Side-chain replacements in a minibinder for an Amycolatopsis stress response protein

A lone phenylalanine, one residue from the end of the chain, marked this binding site on an Asp23/Gls24 family envelope stress response protein from Amycolatopsis. The site also took in a β-strand and a stretch rich in leucine and proline.

Target sequence: MTSTEAAERLLRALAEVPGLRPAVPLLGGETAAVEIDPDRVRVRLVAMALPLPPLLDQATGLLRGALAGTAWEHLPLTLLVTDIDGTAFE

Starting minibinder, 66 residues: PPPRRRYTRAQVAEILRDAPGLRLVAPVPDDDEWVLVEDPDRGRWVAYRRDPATGDEIIVTLPAAQ

Every structure described here, and every gain, loss or tie in binding, was computed rather than measured.

In the starting model, the binder's third strand paired with the target strand from L77 to V81, while its first helix lay against target L50, L52, I84 and F89. Each candidate was built from the best design so far, called the parent. Replacements always refer to binder residues.

Candidate 1. D18→G/T54→S changed two loop residues at the rim of the interface. D18 had grazed target P51, P53 and P54, and T54 had grazed target P76. The variant was predicted to be neither stronger nor weaker than the parent, which was kept. G18 still brushed target P53, and S54 target P76, suggesting that the original side chains had contributed little.

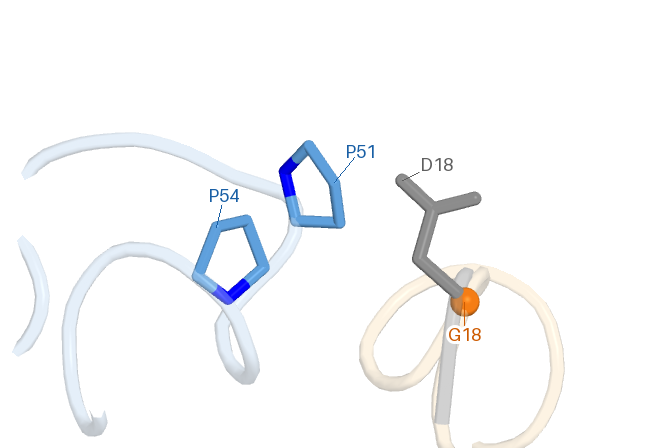
D18→G beside target P51 and P54, with the old side chain gray, the new one orange and target residues blue. Throughout, dashed lines are the polar contacts of just the one model drawn; the text goes by what most predictions agree on, which may be fewer bonds.

Candidate 2. L16→F/I58→Y put aromatic rings in the first helix, where L16 had lightly touched target P53, and the third strand, where I58 had rested on target L56. Predicted engagement remained steady, and the parent stayed. F16 packed against target P53, while Y58 lay against target L56, D57 and L79 and hydrogen-bonded to D57, T60 and nearby backbone. The rings evidently fitted, but their extra contacts brought no clear benefit.

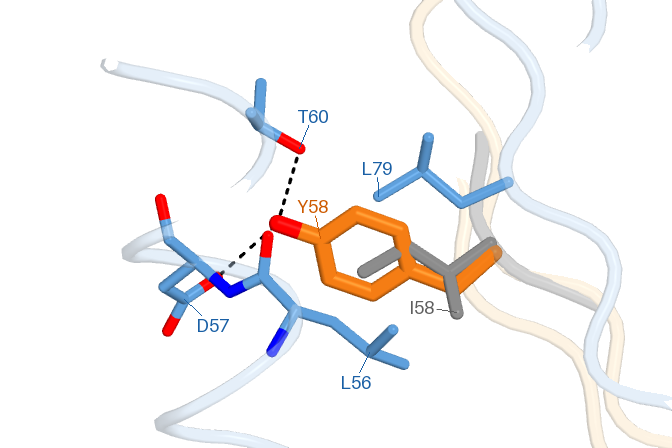
I58→Y with target L56, D57, T60 and L79.

Candidate 3. R5→F/D56→W replaced a loop arginine that had leaned on target F89 and an aspartate in the third strand. D56 had formed a salt bridge with target R64, touched target L77 and hydrogen-bonded to its backbone. Per the model, the pair severely impaired recognition, and it was dropped. No reliable complex emerged. A bulky indole may have been a poor substitute for the small carboxylate, though R5→F could have shared the blame.

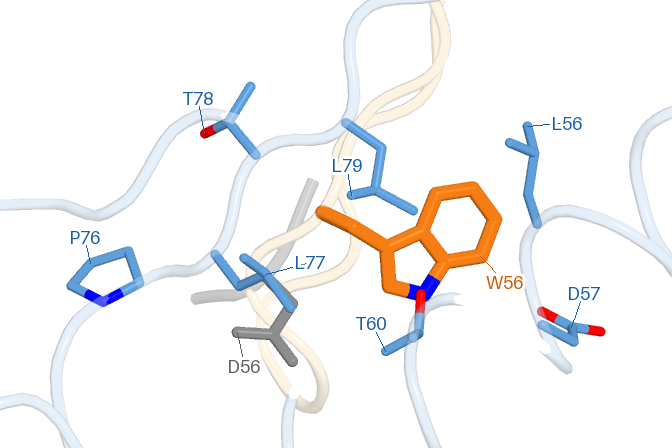
D56→W among target L56, D57, T60 and P76 through L79.

Candidate 4. R17→V/L62→H altered a loop residue lying against target P51 and a third-strand leucine lying against target I84. According to the prediction, the binder became far worse at holding the target, so the parent stood. Its placement was too uncertain to read contacts from. Polar histidine may have suited the greasy I84 surface badly, or valine may have been too short to cover P51.

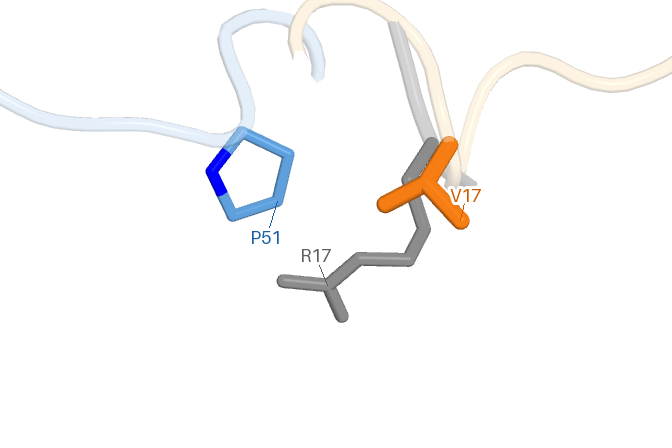
R17→V next to target P51.

Candidate 5. D56→Q, made alone, removed the carboxylate that had bonded to target R64 and the backbone of target L77. Introducing it decreased the predicted affinity, and aspartate was retained. Q56 rested against target T60 and L77 but made neither polar interaction. Packing alone apparently could not make up for losing both the link to R64 and the backbone hydrogen bond.

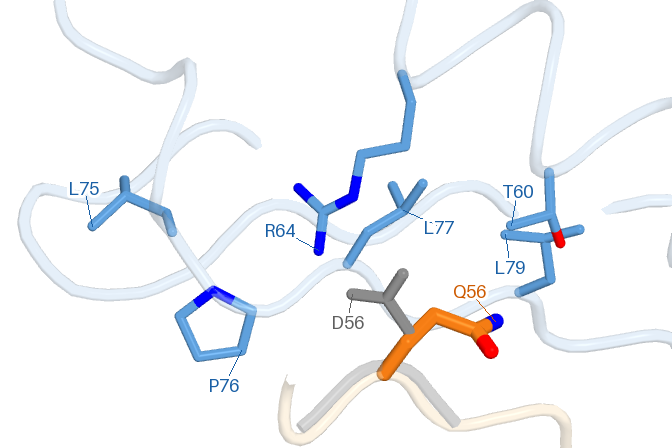
D56→Q with nearby target residues, including T60, R64 and L77.

Candidate 6. Y7→F/G21→E took the hydroxyl from a loop residue covering target I84 and F89, and added charge at a loop position with no steady target contact. In simulations, the variant bound about as favorably as the parent and was not adopted. F7 covered the same residues and E21 stayed clear of the target, so the ring probably mattered more than its hydroxyl.

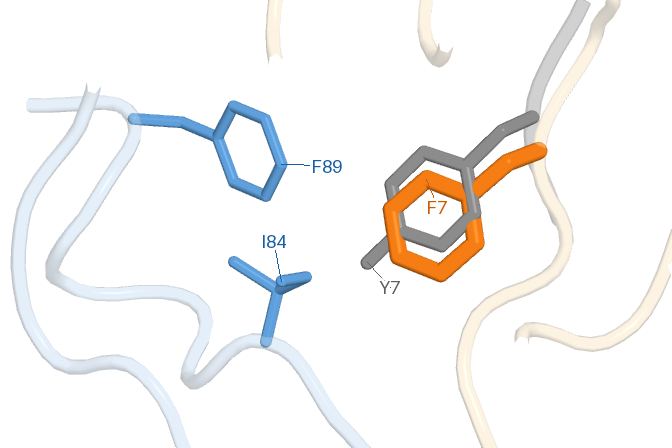
Y7→F against target I84 and F89.

Candidate 7. I58→P/T61→D changed the third strand, where I58 had touched target L56 and T61 had paired, backbone to backbone, with target V81. The variant was predicted to be much the weaker binder and was set aside. It had no dependable bound arrangement. Proline lacks an amide hydrogen and tends to distort strands, making it a likely culprit, although the aspartate's effect was not separated.

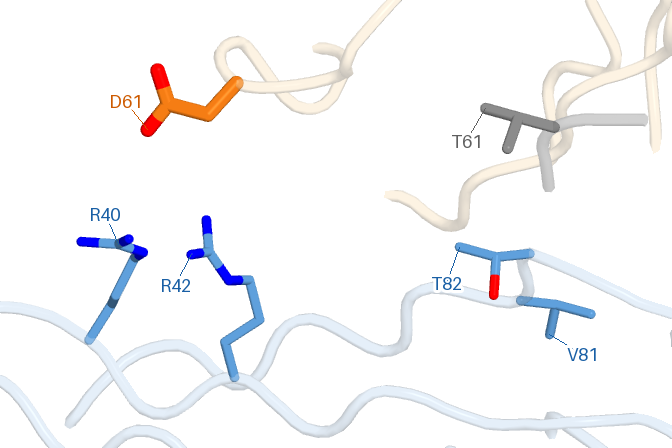
T61→D, with the variant laid onto the earlier design's pose, near target R40, R42, V81 and T82.

Candidate 8. G21→A/T61→I replaced the loop glycine, which had no lasting target contact, and the threonine whose backbone had bonded to target V81. Predicted engagement intensified, and this candidate became the parent. I61 kept the backbone bond and added packing against target L80, while A21 remained off the interface. A strand-favoring hydrophobic side chain beside that leucine offered a plausible explanation, but alanine might also have helped by stiffening its loop.

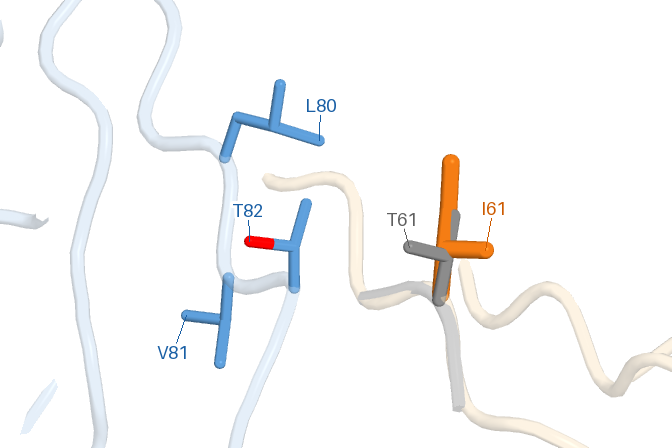
T61→I beside target L80, V81 and T82.

Candidate 9. P27→E changed a loop residue that had no persistent partner on the target. Per the model, it enhanced recognition, and it was carried forward. E27 found no steady partner either, and binder A19 lost its packing against target P53. The contacts did not explain this gain.

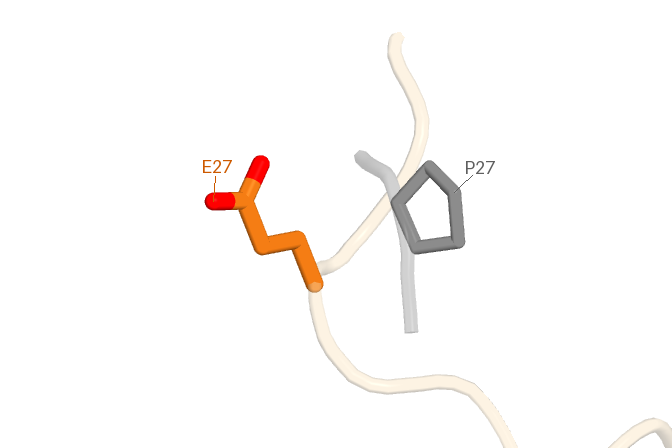
P27→E, with no target residue close enough to be drawn.

Candidate 10. R49→T/I61→L removed a second-strand arginine, salt-bridged to target D57, and reshaped the side chain resting on target L80. According to the prediction, the binder was no better or worse at holding the target, and the parent remained. T49 lost touch with the target, while L61 preserved both the L80 packing and the backbone bond to target V81. The salt bridge therefore seemed dispensable, at least in this pairing.

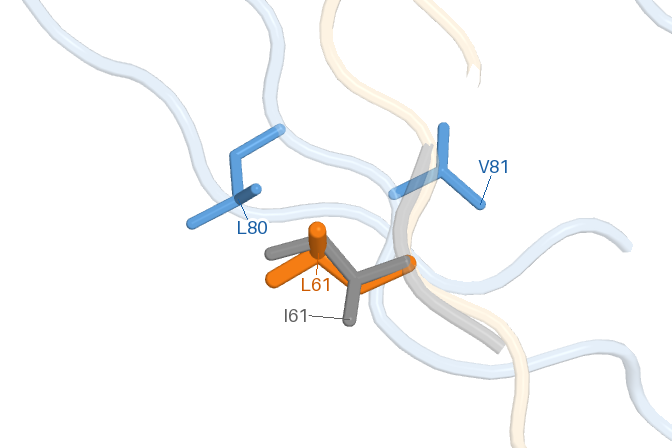
I61→L beside target L80 and V81.

Candidate 11. I15→L/I58→P altered both the first helix and the third strand. I15 had nestled among target L50, L52 and I84, with a backbone hydrogen bond to L52, and I58 had touched target L56. Introducing the pair sharply decreased the computed affinity, and it was discarded. The binder could not be placed with confidence. Strand distortion by proline would fit both this result and candidate 7, leaving the leucine's role unresolved.

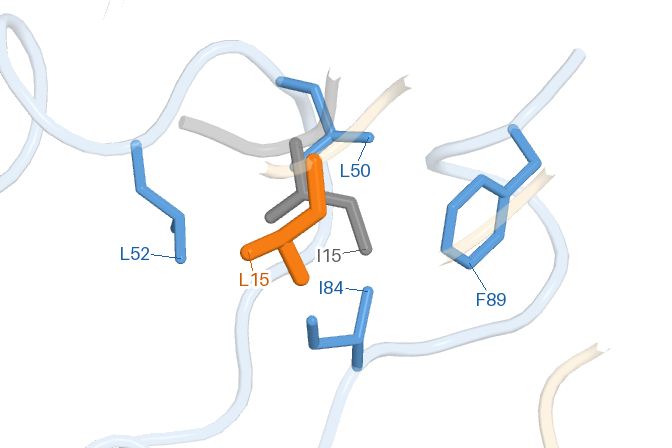
I15→L among target L50, L52, I84 and F89.

Candidate 12. L16→P/R17→Y changed neighbors at the end of the first helix. In this parent, L16 had packed against target L52 and P53, and R17 against target P51. In simulations, the variant bound far less favorably and was not kept. The binder shifted, neither new residue held a contact, and binder R5 and Y7 came away from target F89. Proline may have deformed the helix, though the tyrosine could also have contributed.

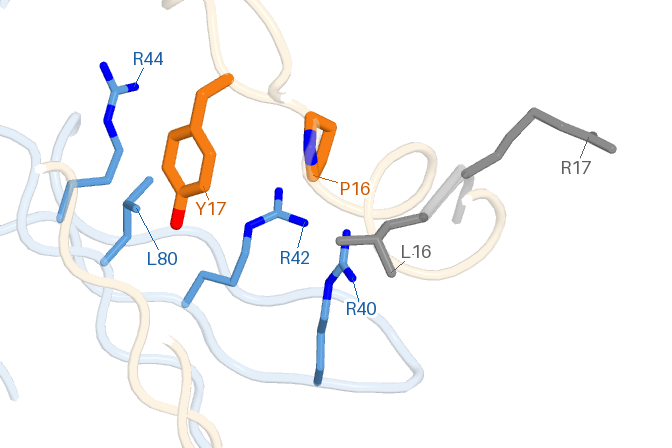
L16→P/R17→Y, with the old binder laid onto the new pose, near target R40, R42, R44 and L80.

Candidate 13. D56→Y/I58→V enlarged the residue bonded to target R64 and L77 and shortened the one resting on target L56. The variant was predicted to be by far the weaker binder, leaving the parent in place. V58 still reached L56. Y56 touched target T60 and L77 and hydrogen-bonded to target D57, but gave up R64 and the L77 backbone bond. Those losses echoed candidate 5 and probably accounted for part of the decline.

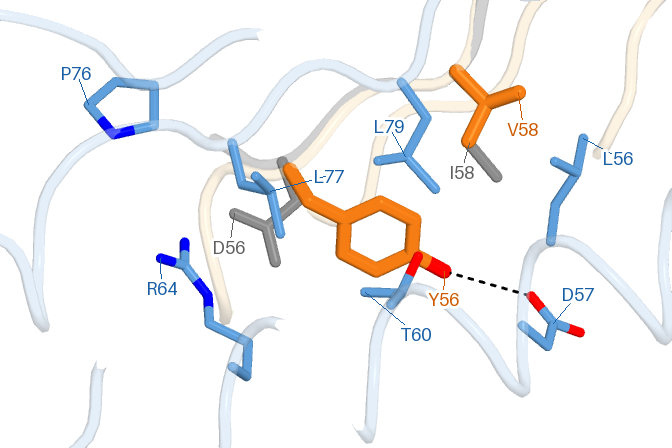
D56→Y/I58→V with target residues including L56, D57, T60, R64 and L77.

Candidate 14. I15→E put a charge on the helix position that had sat among target L50, L52 and I84. Predicted engagement faded drastically, and isoleucine stayed. E15 made no stable contact, the binder moved, and its R5 and Y7 lost target F89. This single replacement pointed directly to position 15, probably because burying a carboxylate among hydrocarbon side chains strips it of water without supplying a polar partner.

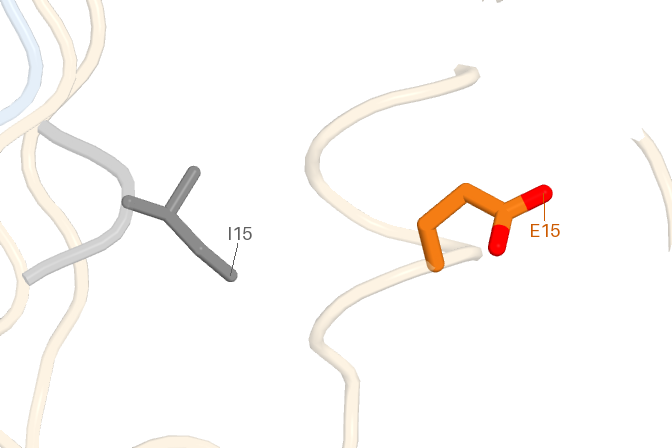
I15→E, with the old binder laid onto the new pose and no target residue near enough to be drawn.

Candidate 15. L16→M/E38→P replaced the helix leucine lying on target L52 and P53, along with a first-strand glutamate that had no steady target contact. Per the model, recognition improved, and this candidate became the parent. M16 kept the same partners and P38 stayed off the interface. Elsewhere, binder Y7 gained target I84 and binder I58 gained target L79, while binder R4 and L62 lost their holds on target T82 and I84, respectively. Flexible methionine may have eased the fit, or proline may have adjusted the binder's fold.

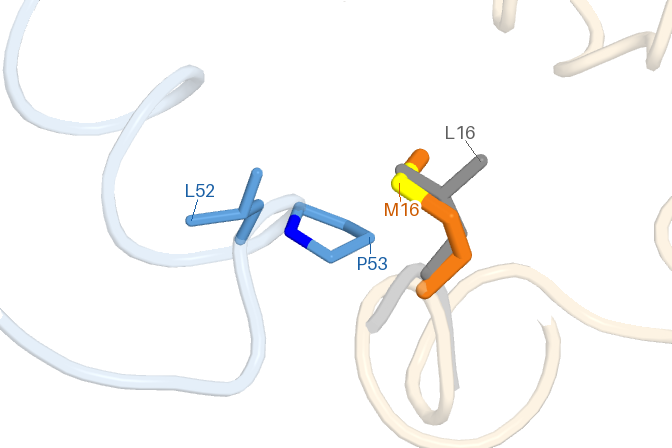
L16→M against target L52 and P53.

Candidate 16. I15→L/E57→D made two conservative changes. I15 had contacted target L50, L52, I84 and F89. In the third strand, E57 had paired with the backbone of target L77 and L79, and had both touched and hydrogen-bonded to target T78. According to the prediction, the binder became far worse at holding the target, and the pair was rejected. Binder D57 kept the strand contacts, but the pose changed, L15 disengaged, and binder Y7 and M16 lost hydrophobic contacts. Leucine's different branching may have fitted the patch poorly, although it was never tested alone.

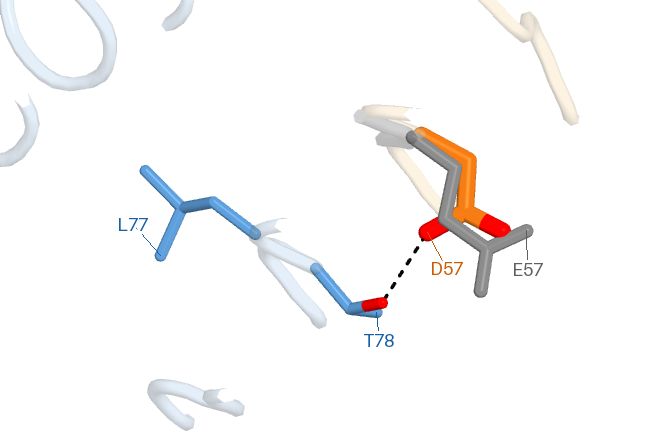
E57→D beside target L77 and T78.

Candidate 17. D56→H/I59→A changed the aspartate bonded to target R64 and L77, plus a third-strand isoleucine lying across target T78 and L80. Introducing them left the predicted affinity about unchanged, and the parent was kept. A59 lost its side-chain packing but still paired with the backbone of target L79 and V81. H56 formed no salt bridge, yet it packed against R64, kept the L77 backbone bond and hydrogen-bonded to target T60. Retaining the R64 contact and the L77 bond may have set histidine apart from glutamine and tyrosine.

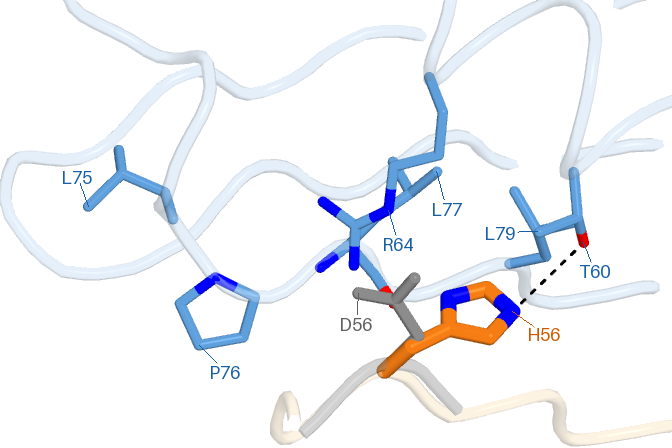
D56→H with surrounding target residues, including T60, R64 and L77.

Candidate 18. A19→I/E57→D enlarged a loop residue that had skimmed target P53 and shortened the glutamate alongside target L77, T78 and L79. In simulations, the variant bound far less favorably than the parent and was dropped. I19 had no steady contact, binder D57 kept the strand interactions, and binder Y7 lost target I84. These modest changes did not explain so large a fall. Sharing E57→D with candidate 16 made that replacement suspect, without proving it responsible.

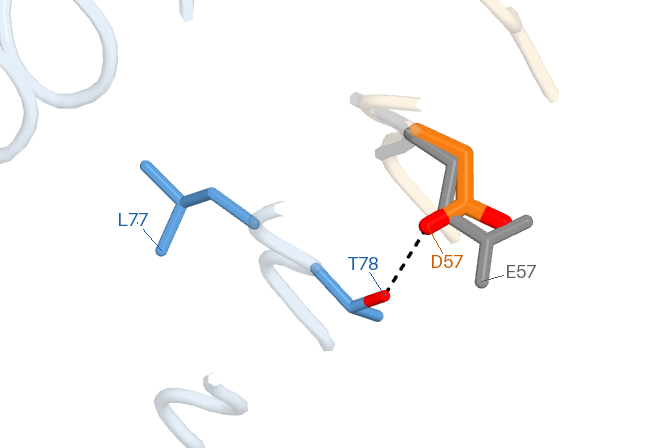
E57→D alongside target L77 and T78.

The best design overall was candidate 15, which carried L16→M/G21→A/P27→E/E38→P/T61→I. It was predicted to bind far better than the starting design, and its interface was modelled with confidence.

Final sequence: PPPRRRYTRAQVAEIMRDAPALRLVAEVPDDDEWVLVPDPDRGRWVAYRRDPATGDEIIVILPAAQ

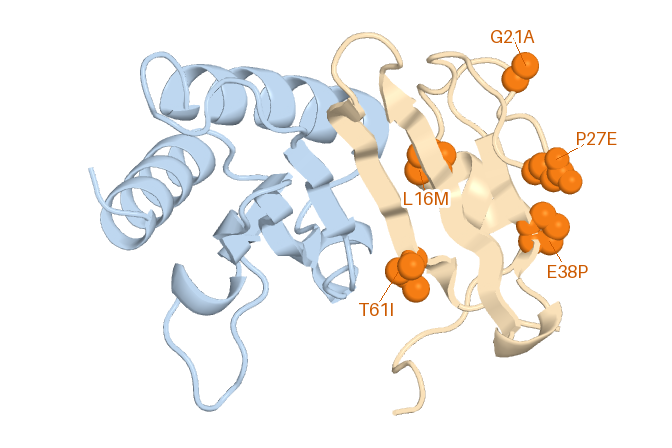
The whole final complex, with the target pale blue, the binder pale orange and the side chains that differ from the start as orange spheres.

Taken together, the predictions favored a binder that paired a regular strand, at its positions 57 to 61, with target L77 to V81. Along it they favored glutamate at 57, isoleucine or tyrosine at 58, and isoleucine or leucine at 61 to cover target L80. Binder V60 packed against target L52 and V81 but was never varied. Position 56 appeared to need a side chain that could reach target R64 and hydrogen-bond to the L77 backbone, as aspartate and histidine did. The large side chains at binder 49 and 59 seemed more expendable.

The predictions also favored hydrophobic cover for target L50, L52, P53, I84 and F89, supplied by isoleucine at binder position 15, methionine or another sizeable nonpolar residue at 16, and an aromatic ring at 7. They argued most directly against glutamate at 15 and glutamine at 56. From paired replacements only, they also cautioned against proline at 16 or 58, tyrosine or tryptophan at 56, the combination R17→V/L62→H, and even the mild-looking I15→L and E57→D.